# Side-chain substitutions in a minibinder against a pPIWI-associating nuclease domain

The site poses a problem of mixed chemistry: acidic side chains and backbone groups that need polar partners lie among aromatic and aliphatic residues that favor burial. The target is a predicted pPIWI-associating nuclease group 2 domain-containing protein from Alphaproteobacteria, and the binder has 71 residues. All structures and binding effects here, however plausible, are computed rather than measured.

Target sequence: MATENQSRQRQIAEAVQAQEVTDTEAWSALDALSGNTVVDTVETFLEEIRIDGDAFSGPLTWYVLLRYGQGNVDQLNTSESFPGGFEGHFEDGRPVIDRMSVDVSSFYE

Starting binder: NREEELFKLVSIKDAVELYIELRSQGMSADEAQEIAEEVIEETLDNSPFDIPPKQRRKVAKRLRKLIELLQ

Here is the predicted structure of the unmutated complex.
Amino acid sequence: MATENQSRQRQIAEAVQAQEVTDTEAWSALDALSGNTVVDTVETFLEEIRIDGDAFSGPLTWYVLLRYGQGNVDQLNTSESFPGGFEGHFEDGRPVIDRMSVDVSSFYE
Amino acid sequence: NREEELFKLVSIKDAVELYIELRSQGMSADEAQEIAEEVIEETLDNSPFDIPPKQRRKVAKRLRKLIELLQ
Repeated sequence: MATENQSRQRQIAEAVQAQEVTDTEAWSALDALSGNTVVDTVETFLEEIRIDGDAFSGPLTWYVLLRYGQGNVDQLNTSESFPGGFEGHFEDGRPVIDRMSVDVSSFYE
Repeated sequence: NREEELFKLVSIKDAVELYIELRSQGMSADEAQEIAEEVIEETLDNSPFDIPPKQRRKVAKRLRKLIELLQ
């Protein structure tokens, strides 16, 4: 049971890492922050992934590069991180990511 | 939460990119900043949602900080 839960958590994390970032709900919020936003990586927290039947969820940390003025002499690039989350479900034994979210409020502090 | 959702509705990038473009065309920093600040206020005014004054101040402050980094 514990070994199977850990295996499912790793499977979920792999599915999160495989998501096309530009297809996610989070992307619209990140894209609004700079003219050329790049997602460097998304950090998952295996032990915090919750599984309830076929449903699952967990926290994320987004690591992004905010790029301004690409193609111009005056440029600004800043590295930022934002908390977020994901939720999804198992379908035929495979994880399906339903949503990925981000909280960009710290950008405006 | 609600603050989190409201920030998803704000697009600050256009104001910053306009500042950079205006500067590249030779406009003074003060004038380019004034125009960028007017653009962000217009963006907030034209939002389909009522952006609270606290949030508007936070957006304006962030824009100013980004412009300062470009100067």

Substitutions are always in the binder. Each variant is built on and compared with the current lead, initially the starting design, and only improvements are carried forward.

## Helices 1 and 3 across the site

Variant 1 is p.Lys13Ile + p.Lys58Ser. Lys13 lies along target Asp31, Ala32, Ser34 and Gly35, with a salt bridge to Asp31 and hydrogen bonds to the backbone; Lys58 pairs with target Glu109. The predicted outcome for engagement of the target is a large loss. No reliable complex emerges, possibly because two positive charges are withdrawn from an acidic surface.

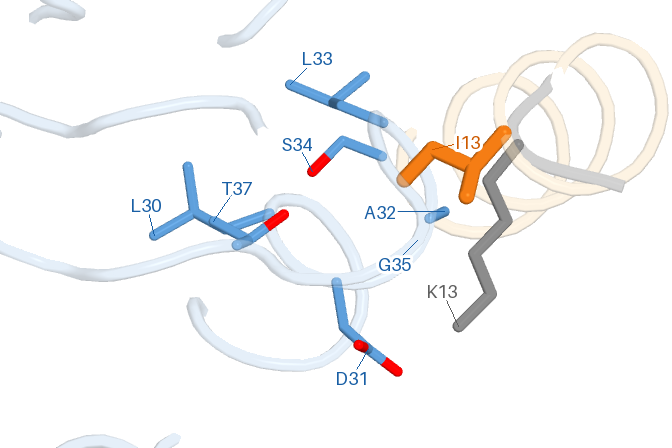
p.Lys13Ile, overlaid on the earlier pose near target Asp31 to Gly35, with the old side chain gray, the new one orange and target residues blue. These views use one predicted model apiece and draw its polar contacts as dashes; some don't hold up in repeat predictions, and the text doesn't count them.

Variant 2 is p.Phe7Arg + p.Ser24Trp + p.Arg62Tyr. Phe7 rests on target Ser105 and Tyr108, Ser24 grazes target Asn72, and Arg62 lies against target Phe107 and Tyr108, hydrogen-bonding to the Phe107 backbone. The expected effect on affinity is strongly detrimental. The binder's placement becomes uncertain. Tyrosine may be unable to reproduce the backbone bond, although any of the substitutions could be responsible.

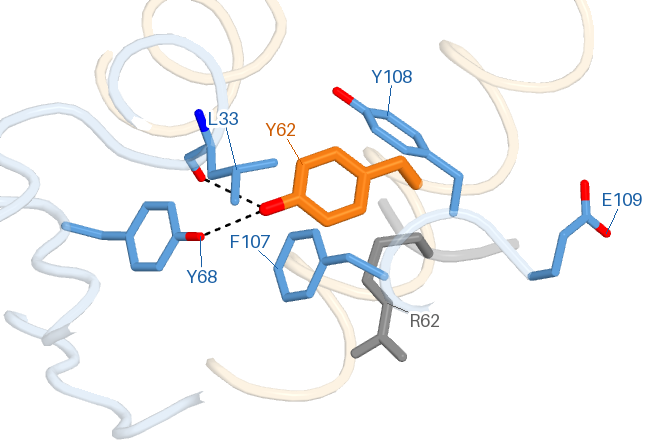
p.Arg62Tyr beside target Phe107, Tyr108 and Glu109.

In variant 3, p.Lys8Tyr + p.Arg62Phe, Lys8 starts from a salt bridge with target Glu25 and Arg62 from its hold on Phe107. Predicted binding goes down sharply. Tyr8 finds no stable partner, and Phe62 touches both target rings without the hydrogen bond. Binder Ile12 also leaves Phe107, and Lys13 loses its bonds to Asp31. Ring contact alone seems not to compensate for these losses.

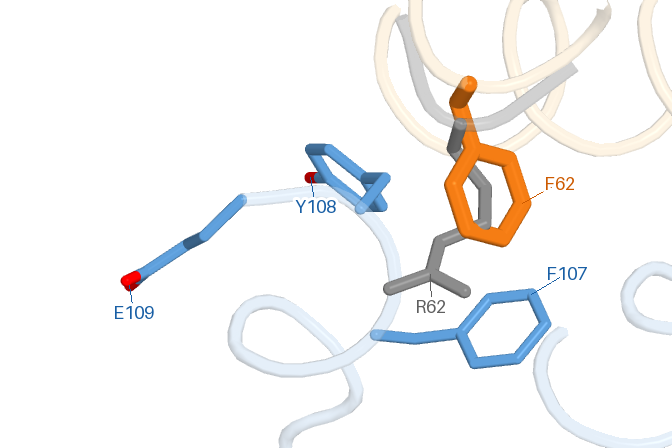
p.Arg62Phe beside target Phe107 and Tyr108.

Variant 4, p.Lys13Leu + p.Val16Met + p.Lys58Ile, alters the lysines paired with target Asp31 and Glu109 and the valine against target Tyr68. The change is modelled as highly unfavorable. It yields no dependable binding mode. As in variant 1, the missing charges are a plausible cause, here confounded with a longer residue at 16.

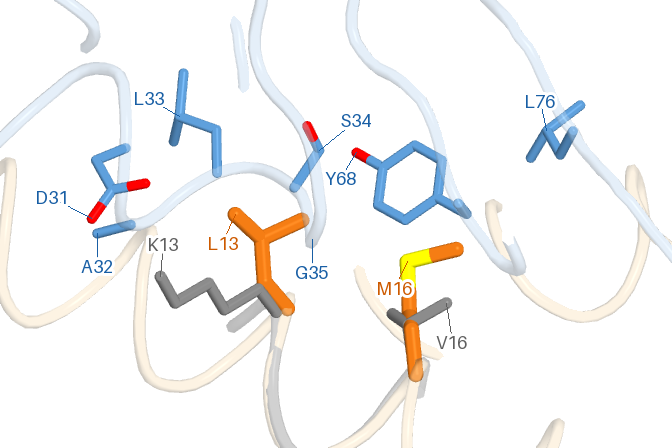
p.Lys13Leu and p.Val16Met, overlaid on the earlier pose near target Asp31, Ser34 and Tyr68.

## The aromatic surface: target Tyr68, Phe107 and Tyr108

Variant 5 is p.Phe7Tyr + p.Leu66Lys. Phe7 contacts target Ser105 and Tyr108, while Leu66 meets target Tyr68. The computed outcome is a large loss of engagement, and the complex is poorly defined. Burying a charge at a nonpolar contact is costly, which makes Lys66 the likelier cause, though the added hydroxyl is not excluded.

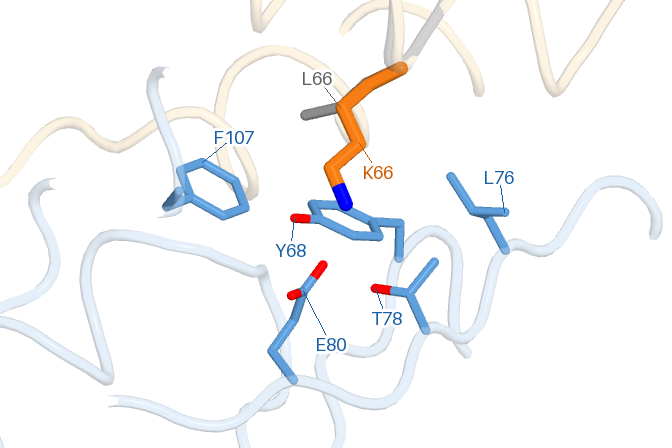
p.Leu66Lys, overlaid on the earlier pose near target Tyr68, Leu76 and Phe107.

Variant 6 is p.Ile12Trp + p.Arg62Leu. Ile12 sits against target Leu33 and Phe107 and shares a main-chain hydrogen bond with Ala32; Arg62 bonds to the Phe107 backbone. The predicted effect on affinity is severely detrimental. No settled arrangement results. Tryptophan may be too bulky here, and a leucine side chain cannot donate a hydrogen bond.

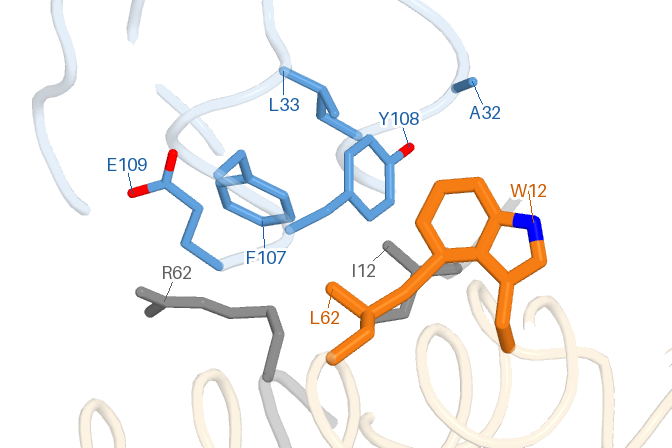
p.Ile12Trp and p.Arg62Leu near target Ala32, Leu33 and Phe107.

## The backbone around target Gly35 and Gly69

Variant 7 is p.Lys13Arg + p.Glu17Leu. Lys13 spans target Asp31 to Gly35, and Glu17 touches Gly35 and hydrogen-bonds to the target Gly69 backbone. Expected binding goes down. Arg13 reaches only Ser34, and Leu17 meets Tyr68 with no hydrogen bond. Binder Arg2 gains bonds to target Glu25 and Ser28, and Leu6 meets Ala29, but the Lys58 salt bridge breaks. Conserving charge at 13 apparently does not guarantee the same fit.

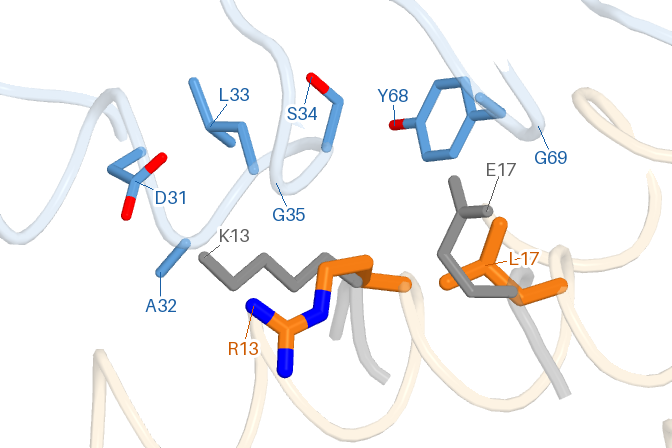
p.Lys13Arg and p.Glu17Leu near target Asp31, Ser34, Tyr68 and Gly69.

Variant 8, p.Lys13Tyr + p.Glu17His, changes the same residues, which share target Gly35 and bond to Asp31 and Gly69, respectively. The prediction is strongly unfavorable. The binder has no trustworthy position, perhaps because rigid rings follow this stretch of backbone less easily than flexible polar chains.

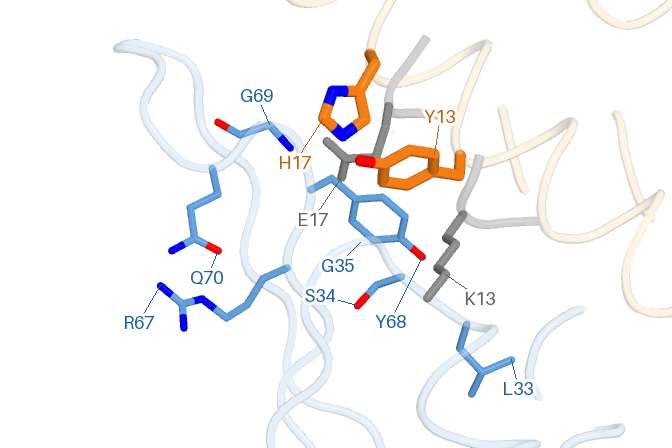
p.Lys13Tyr and p.Glu17His near target Ser34, Gly35 and Gly69.

## Target Phe107, Tyr108 and the Glu25 to Leu33 helix

Variant 9 is p.Leu6Val + p.Arg62Lys. Leu6 has no lasting target contact, and Arg62 engages target Phe107 and Tyr108. The predicted outcome is an improvement, and this variant becomes the current lead. Val6 remains unengaged, while Lys62 keeps both ring contacts and the backbone hydrogen bond. Lysine, like arginine, offers a hydrocarbon stem ending in a donor, which may explain its tolerance. The contacts do not explain the gain itself.

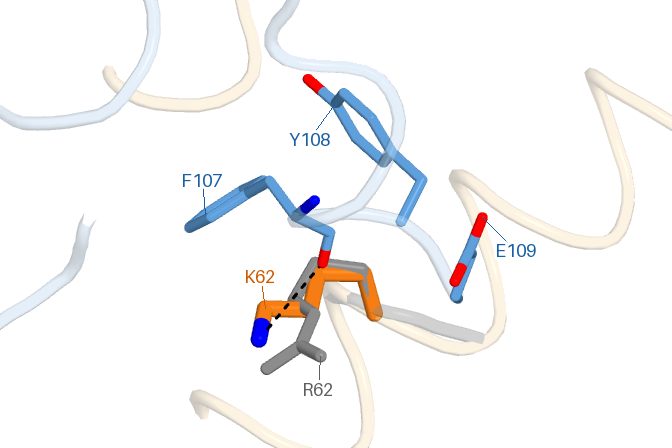
p.Arg62Lys beside target Phe107 and Tyr108.

Variant 10 is p.Ser11Ala + p.Ile12Gly. Ser11 brushes target Ala32, and Ile12 engages Ala32, Leu33 and Phe107. The computed effect on affinity is detrimental. Neither new residue holds a contact. Binder Leu9 reaches Ala32 and Leu33 and Arg2 bonds to the Glu25 backbone, while Glu4 leaves target Asp103 and Phe7 leaves Ser105. Glycine removes nonpolar surface and may also weaken helix 1.

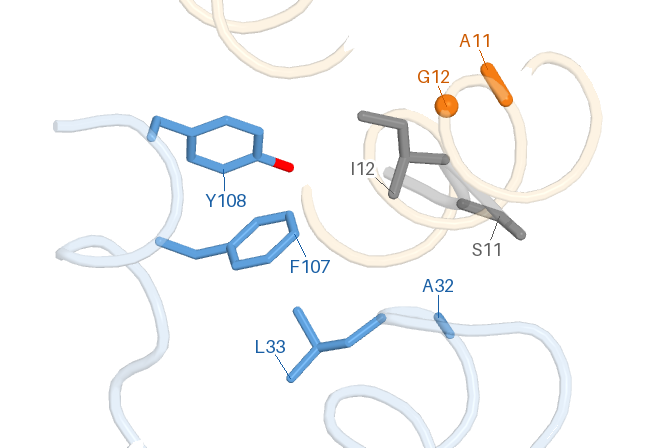
p.Ser11Ala and p.Ile12Gly near target Ala32, Leu33 and Phe107.

Variant 11 is p.Arg2Met + p.Glu5Leu + p.Val10Ser. Arg2 and Glu5 have no consistent partners, and Val10 only skims target Ala32 and Tyr108. Predicted binding goes up, making this the current lead. Met2 contacts target Ser28, Leu5 contacts Val104, and Ser10 stays marginal. Binder Val6 now meets Ser28 and Leu9 meets Ala29 and Ala32, while Phe7 leaves Ser105 and Glu4 escapes the like charge of Asp103. Helix 1 appears to reseat on a more nonpolar face. Variant 10 showed part of this shift, so the new packing may matter too.

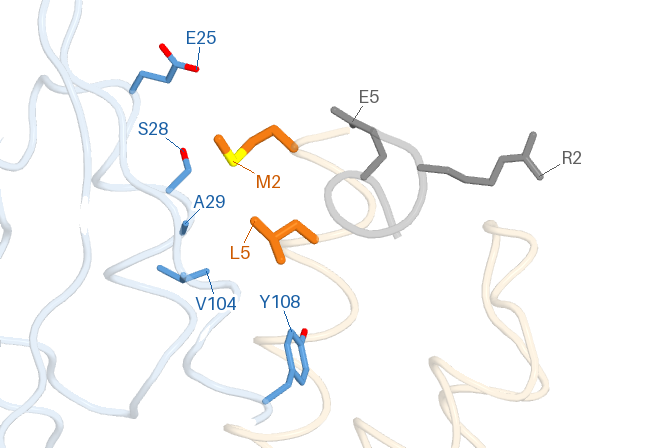
p.Arg2Met and p.Glu5Leu near target Ser28, Val104 and Tyr108, with the old binder overlaid on the new pose.

Variant 12 is p.Lys8Phe + p.Val59Gly. In the current lead, both original residues lie at the fringe of target Tyr108. The pair is predicted to be favorable and is carried forward. Phe8 rests against Tyr108, and Gly59 makes no firm contact. Binder Leu5 moves from Val104 to Tyr108, and Gln55 joins it. Better enclosure of that ring is the likely benefit. Tyrosine at 8 found no partner in variant 3, so an aromatic residue here may depend on the reseated helix.

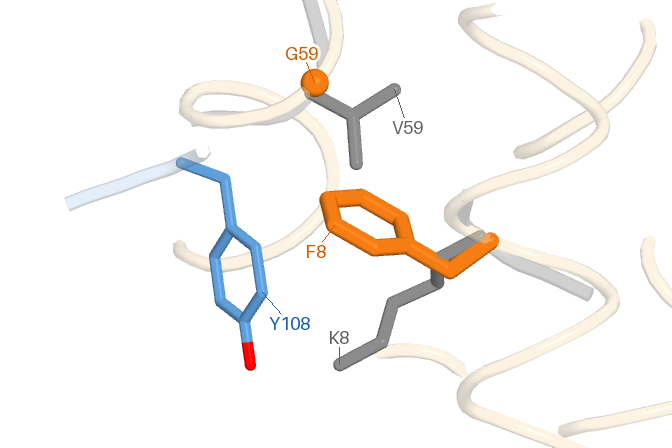
p.Lys8Phe and p.Val59Gly beside target Tyr108.

## Target Tyr68, Asn72 and the Tyr108 flank

Variant 13 is p.Phe8Leu + p.Val16Arg + p.Glu21Lys. Phe8 contacts target Tyr108, Val16 contacts Tyr68, and Glu21 is just within reach of Asn72. The modelled outcome is a large loss of engagement. The binding geometry is unresolved. A long, charged arginine probably fits poorly in valine's place, although its effect is not isolated.

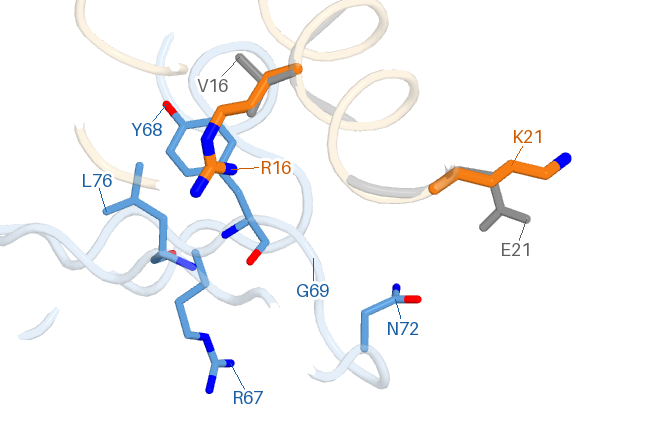
p.Val16Arg and p.Glu21Lys, overlaid on the earlier pose near target Tyr68 and Asn72.

Variant 14 is p.Val16Thr + p.Gln55Met, at residues touching target Tyr68 and Tyr108, respectively. Essentially no effect on affinity is expected, and the current lead stands. Both contacts persist, though binder Leu66 loses target Leu76. Threonine's resemblance to valine suggests that shape matters more at 16 than strict hydrophobicity.

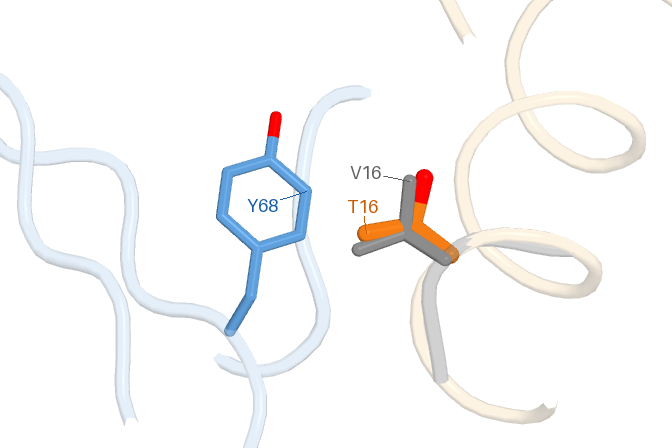
p.Val16Thr beside target Tyr68.

Variant 15 is p.Leu5Trp + p.Leu9Met + p.Lys13Met. Leu5 touches target Tyr108; Leu9 nestles among Ala29, Ala32, Leu33, Phe107 and Tyr108; Lys13 lies on Ser34 and Gly35. Predicted binding goes down steeply. Trp5 adds Ser105, Met13 adds Leu33, and Met9 exchanges Leu33 and Phe107 for Val104. Binder Lys62 gains Tyr108, but Gln55 loses it, and Met2 and Val6 leave Ser28. The altered shapes may displace helix 1 despite the added hydrophobicity.

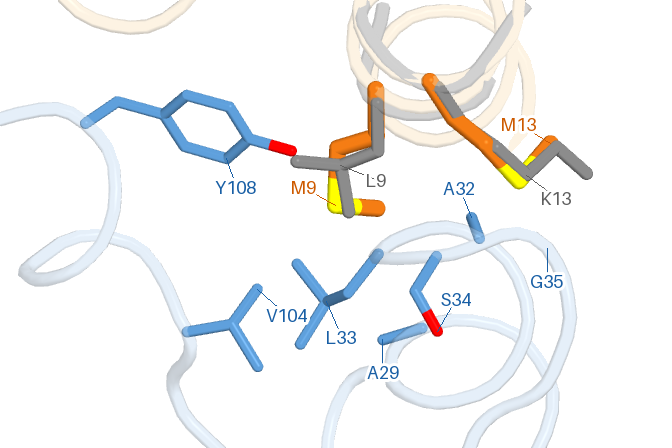
p.Leu9Met and p.Lys13Met near target Ala32, Leu33, Val104 and Tyr108.

Variant 16 is p.Phe8Leu + p.Ile20Ala. Phe8 lies on target Tyr108, and Ile20 covers target Tyr68, Gly69, Asn72 and Asp74. The computed effect is unfavorable. Leu8 retains Tyr108, but Ala20 keeps only Asn72. Elsewhere, new contacts include a hydrogen bond from binder Ser24 to Asn72, while Met2, Leu9 and Leu66 each lose a partner. The smaller side chains probably leave the interface underpacked.

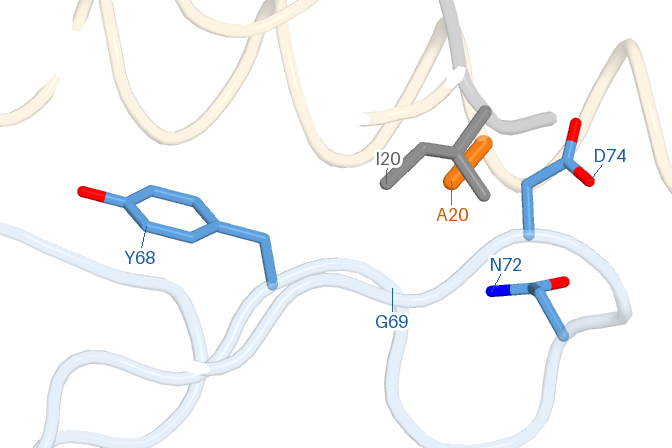
p.Ile20Ala near target Tyr68, Gly69, Asn72 and Asp74.

## The interface as a whole

The best design is variant 12, carrying p.Arg2Met + p.Glu5Leu + p.Leu6Val + p.Lys8Phe + p.Val10Ser + p.Val59Gly + p.Arg62Lys. It is predicted to bind far better than the starting design, with a confidently modelled interface.

Final binder: NMEELVFFLSSIKDAVELYIELRSQGMSADEAQEIAEEVIEETLDNSPFDIPPKQRRKGAKKLRKLIELLQ

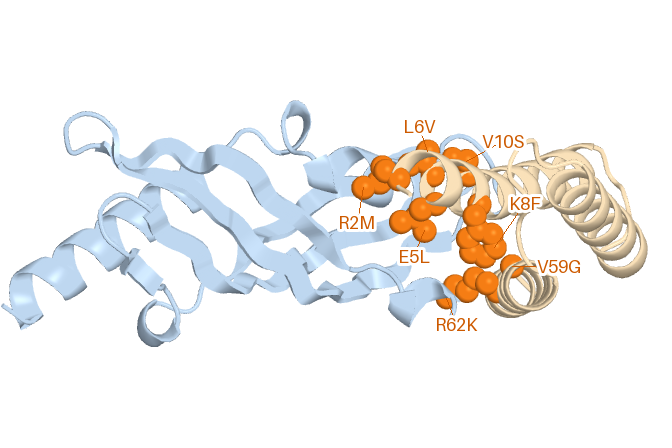
The final complex, with the target pale blue, the binder pale orange and side chains that differ from the start as orange spheres.

Since substitutions were always tried in combination, preferences at single positions are inferred. The predictions favor a nonpolar face on binder helix 1: Met2 and Val6 against target Ser28, Leu5 and Phe8 against Tyr108, and Leu9 between the target helix and Phe107. Around target Tyr68 and Leu76, they favor a small branched residue at binder position 16, a full-sized aliphatic one at 20, and the leucines at 66, 69 and 70.

The favored polar residues are binder Lys62, which both packs against and hydrogen-bonds to target Phe107, Glu17 at the Gly69 backbone, and Lys13 along Ser34 and Gly35. Every variant replacing Lys13 fares worse, even once its salt bridge is gone. The predictions argue against aromatic or purely aliphatic residues at 62, positive charges at 16 or 66, tryptophan or glycine at 12, and truncation at 20.